# Nanobody designs against a Diabrotica YDG domain-containing protein

The target, a YDG domain-containing protein from Diabrotica: MRFKSRYQLSAAGVHRPLLNFVHAGRDESAFSIILQGNNKMDCGDEFFYVCDDMYKKARARYEAEGNKGMITVALTGNNLALARSCYAELNPRGAQSAQDWQAGLPVRVVRCPHKKQESTVSPNDGYRYDGIYKVVSYTVDVSEGFPVYSFFLRRDDPEPAPWHENGIEYNVIVSILNSQ

The starting nanobody, numbered sequentially like the target: EVQLLESGGGLVQAGDSLRLSCAASGRDVGMHAMGWFRQAPGKEREFVAAITAVLGNTYYADSVKGRFTISRDNAKNTVYLQMNSLKPEDTAIYYCAASPVFDFENYYSESAFDYWGQGTQVTVSS

Predicted complex (target, then binder):
């Protein structure tokens, strides 16, 4: 299912925000995300996700505080919303759902292109709804001197993905992840 | 569950190089942070090196910086420890470790890792 604009995507109820790449209500889990084509860790059925707005906020705060001192981590904003989608007790230092990953809350995933196309599964134009994913785990790593949350999502949707219908097999996707 | 099997240990002379391998199996092993610890006779197990799953950032104990390099080959689900300029004080049993969650504040502790291998002996003679 493909949309030409953010307005059409929002009107269909697939991803309601017109500007933000994460949709979540106050004190709720993430309902949907937009995954841009510049994500080289996107293998279709599985991907790592970093919230762009949260990355920019973390960088701005680190610079405003003089690039000094101990890195402080906290689950706030869209990072907290995505962490709530994981079937695990909230943990600012990361968590995993292990074998219970399918019990997580559903996240609608939309893919779109980027000027710097890195993903092998992103569409060439427009916005494509690619189904329901679950947050399997999340962790904190350091990027350019400040902490960044990374969320691991796995597809949990009974409908075939677009790359499945094109003859792309799950083994090829797993092989790409393992070849990192 | 994750299973880890180290290999590549042996007896070498001071100044030599050695490469350890850790074969990992189990669900989502490619998504795990991986580490190496070592334990010399009569000493506590100590951190050597770690590599994160997402960014591939590496972390090293001060005693091995510049001499040891951790790397991973996700196609083979294998993590490596390249040990150059070996010294007698590097003599230890080397253990591979894994965790789906990397603790950037506590990665030097055994408690930061959930899964462990059986270890491989490295002996460095003078």
């Amino acid at each position: 299912m493909r949309f030409k604009s953010r307005y059409q995507l929002s009107a269909a109820g697939v991803h309601r925000p017109l500007l933000n790449f994460v949709h979540a209500g106050r004190d709720e889990s993430a309902f949907s995300i937009i995954l841009q084509g510049n994500n080289k860790m996107d293998c279709g059925d599985e991907f790592f996700y970093v919230c762009d707005d949260m990355y920019k906020k973390a960088r701005a705060r680190y610079e405003a505080e003089g690039n000094k001192g101990m890195i402080t981590v906290a689950l706030t904003g869209n990072n907290l919303a995505l962490a709530r989608s994981c079937y695990a007790e909230l943990n600012p230092r990361g968590a995993q759902s292990a074998q219970d990953w399918q019990a997580g809350l559903p996240v609608r995933v939309v893919r779109c292109p980027h000027k710097k196309q890195e993903s092998t599964v992103s569409p060439n134009d427009g916005y494509r709804y690619d189904g329901i994913y679950k947050v399997v785990s999340y962790t904190v790593d350091v990027s350019e001197g400040f902490p960044v949350y990374s969320f691991f999502l796995r597809r949990d949707d009974p409908e075939p993905a677009p790359w499945h219908e094109n003859g792309i097999e799950y083994n090829v996707i797993v092989s790409i992840l393992n070849s990192q | 569950e994750v299973q880890l099997l180290e290999s590549g240990g042996g007896l070498v002379q001071a100044g030599d190089s050695l490469r350890l391998s850790c074969a990992a199996s189990g669900r989502d092993v490619g998504m795990h942070a991986m580490g190496w610890f070592r334990q010399a006779p009569g000493k506590e197990r100590e951190f050597v090196a770690a590599i994160t799953a997402v960014l591939g950032n590496t972390y090293y104990a001060d005693s091995v910086k510049g001499r040891f390099t951790i790397s991973r080959d996700n196609a083979k689900n294998t993590v490596y420890l390249q040990m150059n300029s070996l010294k007698p004080e590097d003599t230890a049993i080397y253990y591979c470790a894994a965790s789906p969650v990397f603790d950037f504040e506590n990665y030097y502790s055994e408690s930061a890792f959930d899964y462990w291998g059986q270890g491989t002996q490295v002996t460095v003679s003078s």

Every structure and binding outcome here is a computed prediction, not a measurement.

## Asp28Glu/Tyr59Ile

What happens when CDR1's Asp28 lengthens and CDR2's Tyr59 becomes aliphatic? Asp28 forms a salt bridge with the target's Arg154, near its Glu46, and Tyr59 hydrogen-bonds to its Asp141. The design is predicted to bind worse than the start, which remains the running best. No reliable pose emerges, though isoleucine cannot supply tyrosine's hydrogen bond, which may contribute.

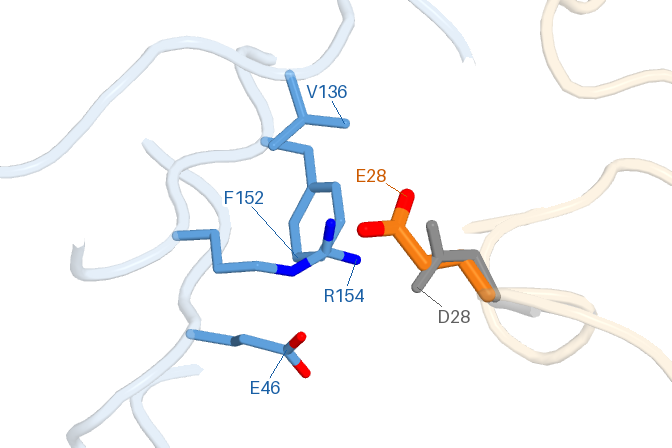
Asp28Glu overlaid on the earlier pose near the target's Glu46 and Arg154, with the old side chain gray, the new one orange and target residues blue. The close-ups each come from a single predicted structure, whose polar contacts are dashed; the discussion ignores those that don't recur across predictions.

## Ala33Ser

Does a hydroxyl matter at Ala33, a CDR1 residue with no lasting target contact? The calculation disfavors the swap, and it is dropped. The nanobody's placement becomes uncertain, and the contacts do not explain why.

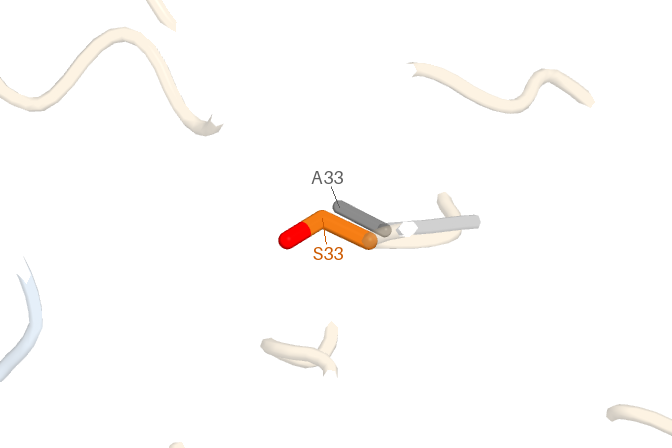
Ala33Ser, with no target residue close enough to be drawn.

## Leu55Phe/Asn106Arg

How do a ring in CDR2 and a positive charge in CDR3 fare? Leu55 rests against the target's Asp141, and Asn106 grazes its Arg93. This design is predicted to bind far better and becomes the running best.

Phe55 spreads over the target's Asp141, Val142 and Ser143 and makes a backbone hydrogen bond to Asp141, while the binder's Val54 reaches the target's Met41. Arg106 sits near the like-charged Arg93. The ring's broader coverage is the likelier benefit, but the swaps are not separated.

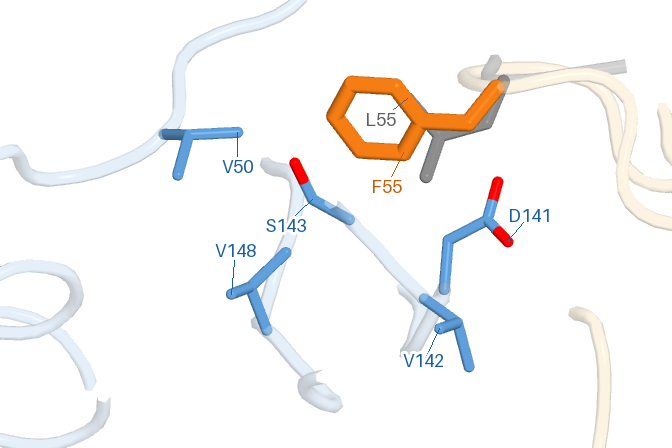
Leu55Phe beside the target's Asp141, Val142, Ser143 and Val148.

## Arg27Glu/Arg106Gln

What if two binder arginines near like charges are replaced? Arg27 lies against the target's Arg154, and Arg106 is close to its Arg93. Predicted binding is worse, so both arginines stay.

Gln106 hydrogen-bonds to Arg93, but Glu27 only brushes Arg154. The binder's Val54 and Glu105 also lose touch with the target's Met41 and Arg93, respectively. Those losses may outweigh any relief of repulsion.

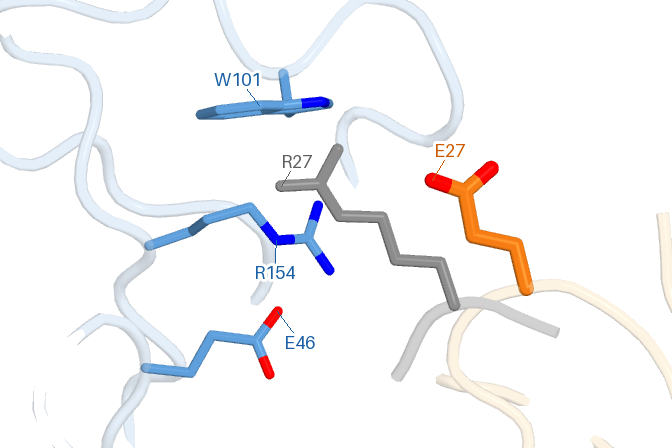
Arg27Glu near the target's Glu46, Trp101 and Arg154.

## Thr52His/Asp114Arg

What comes of exchanging two hydrogen-bonding residues? CDR2's Thr52 bonds to and leans on the target's Asp141, and CDR3's Asp114 bonds to its Gln96. The pair is strongly disfavored by the calculation and discarded. No dependable pose is found. Histidine may be too bulky for threonine's place, though the charge reversal could also matter.

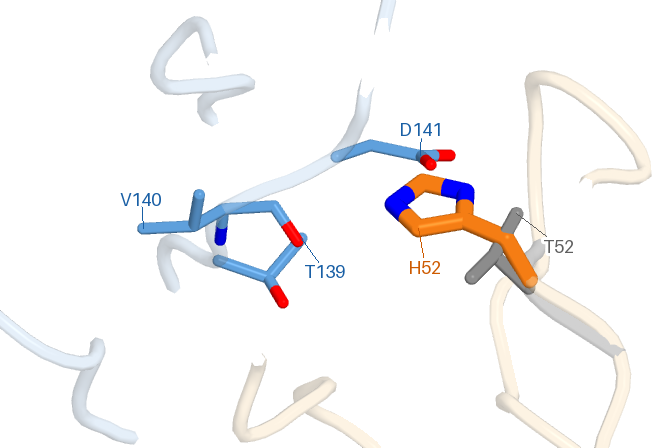
Thr52His overlaid on the earlier pose beside the target's Thr139, Val140 and Asp141.

## Asp28Gly/Phe55Gly

How does the interface respond to glycine at two contact positions? Asp28 pairs with the target's Arg154 and touches its Phe152, while Phe55 covers its Asp141 to Ser143. The design is predicted to bind far worse than the running best.

Gly28 keeps only marginal contact, Gly55 keeps nothing consistent, and the binder's Thr52 and Val54 lose the target's Asp141 and Met41, respectively. A new hydrogen bond from the binder's Asn57 to Ser143 apparently cannot compensate for the missing side chains.

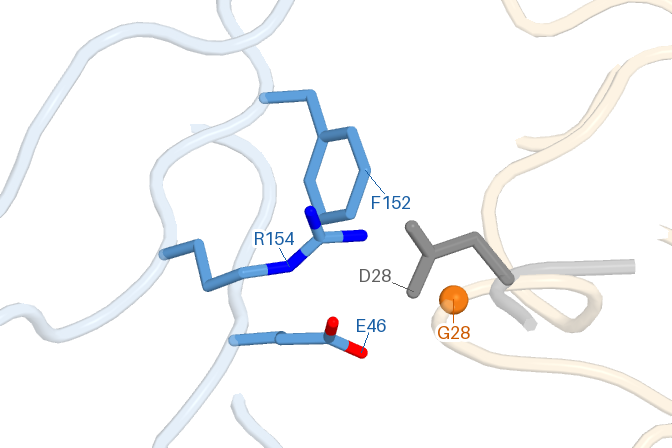
Asp28Gly near the target's Glu46, Phe152 and Arg154.

## Asp103Pro/Phe104Tyr

What do two neighboring swaps in CDR3 do? Asp103 forms a salt bridge with the target's Arg93, and Phe104 lies against its Val142. The calculation favors this design, making it the running best.

Tyr104 settles against the target's Val140 and Pro147, and the binder's Val101 gains the target's Thr139. Pro103 has no persistent contact, so the salt bridge goes, as does the bond from the binder's Asp114 to the target's Gln96. Proline may stiffen the loop in a useful shape, but either swap could be responsible.

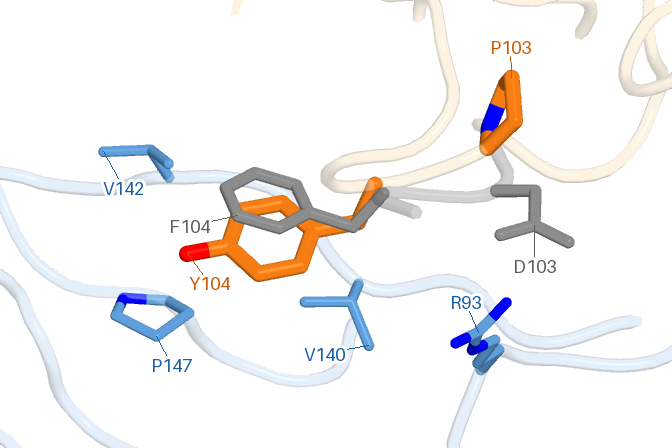
Asp103Pro/Phe104Tyr with the target's Arg93, Val140, Val142 and Pro147.

## Arg27Trp/Thr52His

How are aromatic rings received at these CDR1 and CDR2 positions? Arg27 is near the target's Arg154, and Thr52 hydrogen-bonds to its Asp141. Binding is predicted to be far worse, and neither swap is kept. The pose is unresolved, as in the other design with His52. That suggests the site needs a small side chain, although histidine is never tried alone.

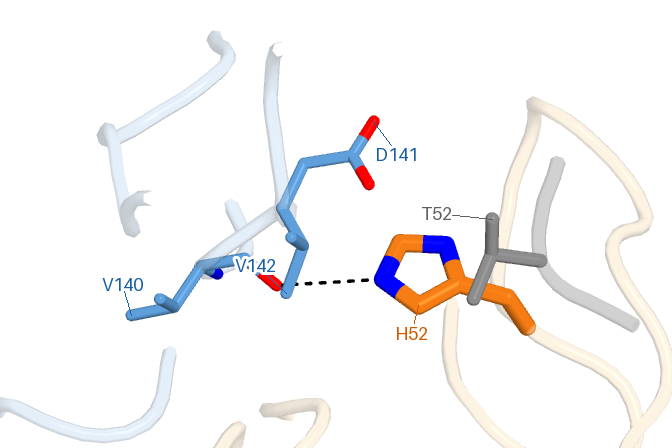
Thr52His beside the target's Val140, Asp141 and Val142.

## Phe55Ala/Pro100Lys

What follows from trimming Phe55 and putting lysine in CDR3? Phe55 now covers the target's Val148 as well as Asp141 to Ser143, and Pro100 rests on its Gln96. The calculation strongly disfavors the design and cannot place it with confidence. Alanine lacks the ring's surface and lysine lacks proline's rigidity, so either could be costly.

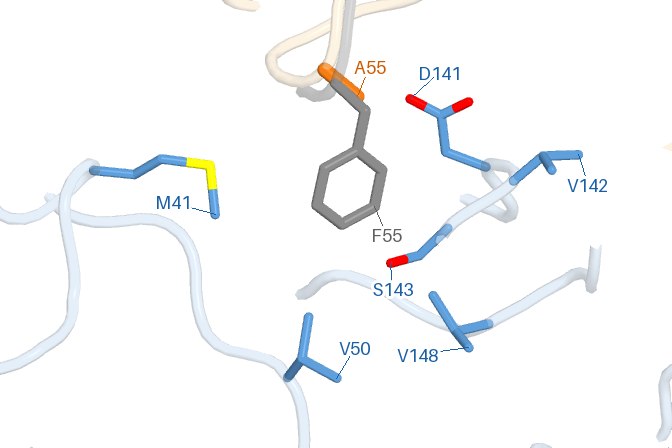
Phe55Ala overlaid on the earlier pose near the target's Asp141, Val142, Ser143 and Val148.

## Gly30Ser/Pro103Asp

What if aspartate returns to position 103, alongside a serine in CDR1? Neither Gly30 nor Pro103 touches the target consistently. The design is predicted to bind worse, and the running best stands.

Ser30 stays clear of the target. Asp103 restores the salt bridge to the target's Arg93 and other contacts appear, but the binder's Val101 loses the target's Thr139. Proline's effect on loop shape may be worth more than the bridge, though Ser30 clouds the comparison.

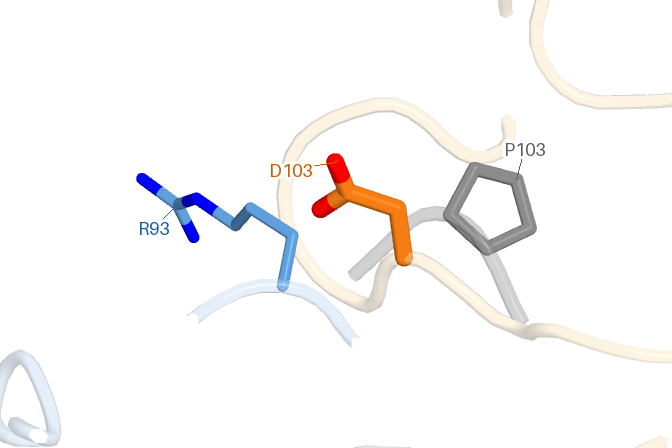
Pro103Asp beside the target's Arg93.

## Val54Met/Asp114Ser

How does a longer side chain at CDR2's position 54 fare, together with serine at 114? Val54 nestles among the target's Met41, Phe48 and Ser150, while Asp114 has no stable contact. The pair is heavily disfavored by the calculation and set aside.

Met54 keeps Phe48 and reaches the target's Val50 but gives up Met41 and Ser150. Ser114 stays unengaged, and the binder's Val101 loses the target's Thr139. Compact valine probably fits this spot more closely.

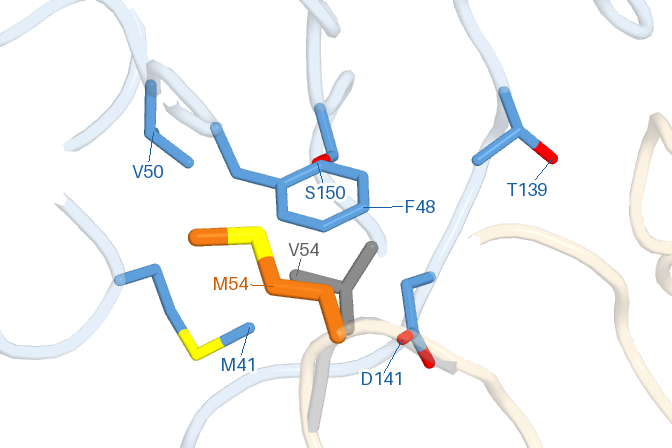
Val54Met among the target's Met41, Phe48, Val50 and Ser150.

## Phe55Leu/Tyr104Phe

What happens when these two positions revert to their starting residues? Phe55 lies across the target's Asp141 to Ser143 and Val148, and Tyr104 meets its Val140 and Pro147. The design is predicted to bind far worse, and no trustworthy pose results. At least one of Phe55 and Tyr104 therefore seems important to the running best, which keeps both.

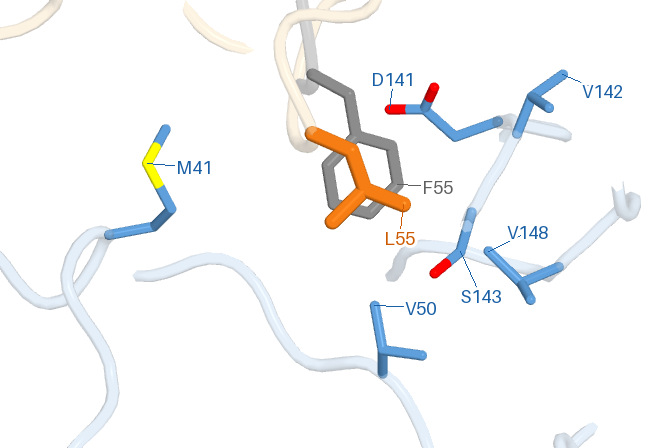
Phe55Leu overlaid on the earlier pose near the target's Asp141, Val142, Ser143 and Val148.

## Asn57His/Arg106Glu

What do histidine in CDR2 and a reversed charge in CDR3 bring? Asn57 hydrogen-bonds to the target's Asp141 and the backbone of its Val142, and Arg106 lies against its Arg93. The calculation rates the design far below the running best.

Glu106 forms a salt bridge with Arg93, but His57 merely leans on Val142, and the binder's Val101 loses the target's Gln96 and Thr139. Asparagine's hydrogen bonds may matter more than the new charge pair.

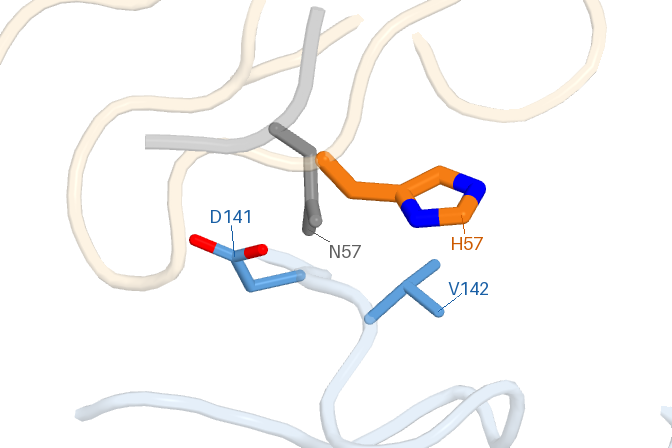
Asn57His beside the target's Asp141 and Val142.

## Arg27Ser/Tyr104Trp

What if position 27 shrinks while position 104 grows? Arg27 is close to the target's Arg154, and Tyr104 sits against its Val140 and Pro147. Much worse binding is predicted, so both swaps are dropped.

Ser27 makes no regular contact. Trp104 keeps Pro147 but trades Val140 for the target's Val142, and the binder's Val101 loses the target's Gln96 and Thr139. The larger ring may push CDR3 out of position.

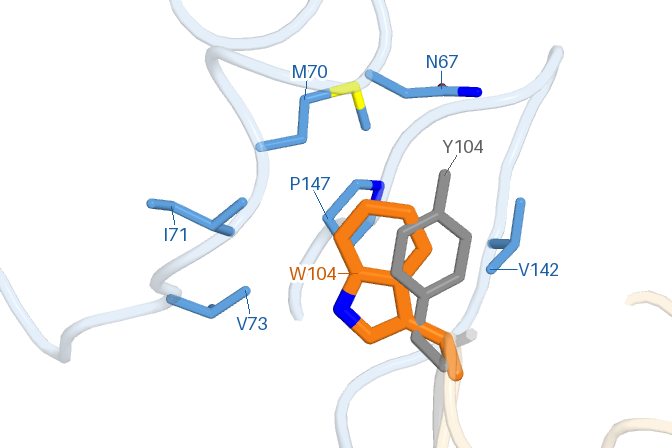
Tyr104Trp, with the earlier binder overlaid on the new pose, near the target's Val73, Val142 and Pro147.

## Met31Lys

How does lysine compare with methionine in CDR1? Met31 lies against the target's Phe48 and Phe152. The swap is predicted to bind better and joins the running best.

Lys31 keeps both aromatic contacts and adds a salt bridge to the target's Glu46. This lone swap accounts for the gain, probably because its hydrocarbon stem stands in for methionine while its charged tip reaches the acid.

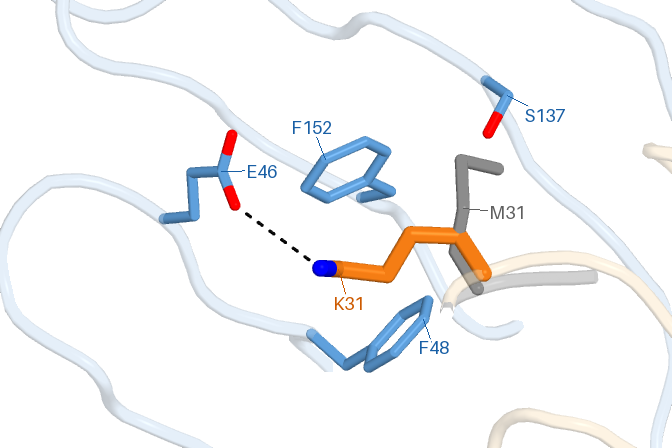
Met31Lys with the target's Glu46, Phe48 and Phe152.

## Asn57Val/Tyr59Val

What do two valines do in CDR2? Asn57 hydrogen-bonds to the target's Asp141 and Val142, which Tyr59 now only skims. The calculation strongly disfavors them, leaving the running best unchanged.

Val57 touches Val142 without hydrogen bonding, and Val59 falls out of contact. The binder gains a backbone bond from Val54 to Asp141 and a salt bridge from Glu105 to the target's Arg93, but these seem poor substitutes for asparagine's bonds.

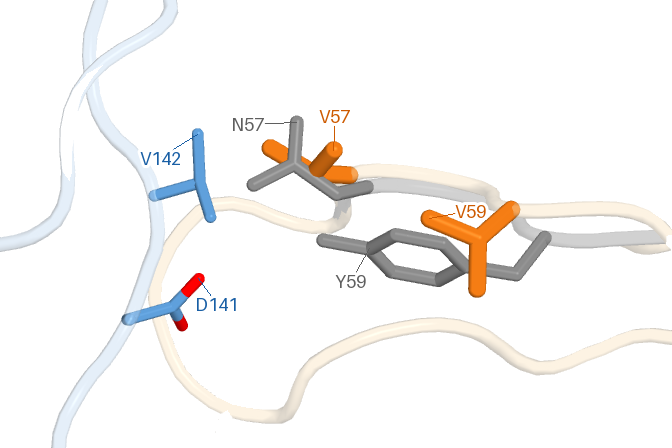
Asn57Val/Tyr59Val near the target's Asp141 and Val142.

## Gly56Leu/Tyr104Arg

What results from adding bulk in CDR2 and charge in CDR3? Gly56 just grazes the target's Asp141, and Tyr104 lies among its Val73, Val140 and Pro147. This design is predicted to bind far worse and is discarded. Its pose is uncertain, but arginine may suit that nonpolar patch poorly, and leucine may strain a loop shaped around glycine.

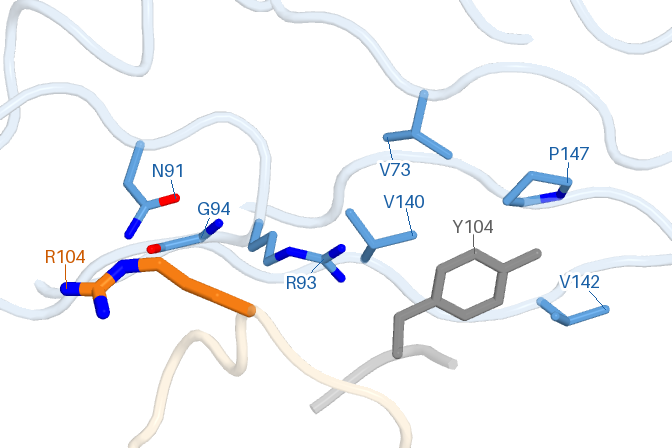
Tyr104Arg overlaid on the earlier pose near the target's Val73, Arg93, Val140 and Pro147.

## Asn57Lys/Tyr59Gly

How does lysine fare near the target's Asp141, with glycine at position 59? Asn57 hydrogen-bonds to that aspartate and the target's Val142 backbone, while Tyr59 lightly touches both residues. The calculation places the design far behind the running best.

Lys57 rests on Val142 and forms no salt bridge, Gly59 is out of contact, and the binder's Val101 loses the target's Thr139. Like histidine and valine, lysine misses asparagine's hydrogen bonds, a likely shared cause, though each comes with a second swap.

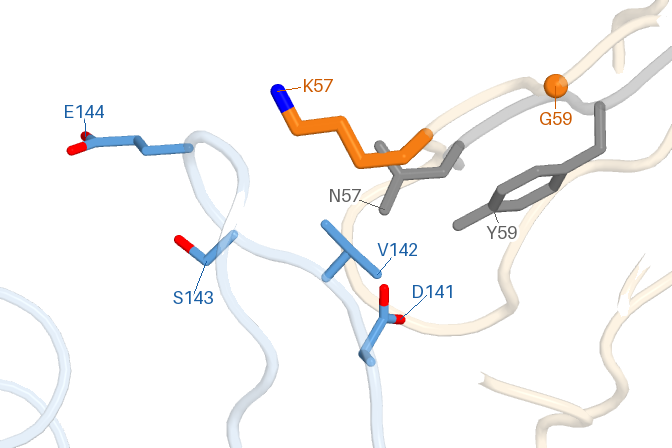
Asn57Lys/Tyr59Gly near the target's Asp141, Val142, Ser143 and Glu144.

## Met31Lys/Leu55Phe/Asp103Pro/Phe104Tyr/Asn106Arg

The best design overall carries these five swaps. It is predicted to bind far better than the start, with a confidently modelled interface.

Its sequence: EVQLLESGGGLVQAGDSLRLSCAASGRDVGKHAMGWFRQAPGKEREFVAAITAVFGNTYYADSVKGRFTISRDNAKNTVYLQMNSLKPEDTAIYYCAASPVFPYERYYSESAFDYWGQGTQVTVSS

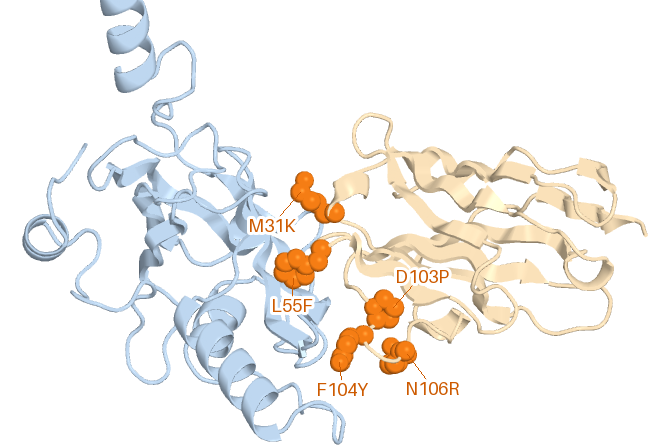
The final complex, with the target pale blue, the binder pale orange and side chains that differ from the start as orange spheres.

What does this target want from a binder? The predictions favor a close fit along its strand from Thr139 to Ser143. On the binder, that means small, polar Thr52 and the amide of Asn57 for hydrogen bonds to Asp141, compact Val54, and a broad aromatic ring at 55. In CDR3, Val101 and the backbone of Phe102 hold the target's Thr139, and Tyr104, next to Pro103, covers the target's nonpolar Val73, Val140 and Pro147. In CDR1, Lys31 spans the target's Phe48, Phe152 and Glu46, while Asp28 pairs with its Arg154.

The calculation disfavors designs that shrink binder position 55, enlarge 52 or 54, replace Asn57, put serine at 33, or put tryptophan or arginine at 104. Designs that add a salt bridge to the target's Arg93 or remove the like charges at binder positions 27 and 106 are also predicted to bind worse. Most of these preferences are inferred from paired swaps, and only those at 31 and 33 rest on a swap made alone.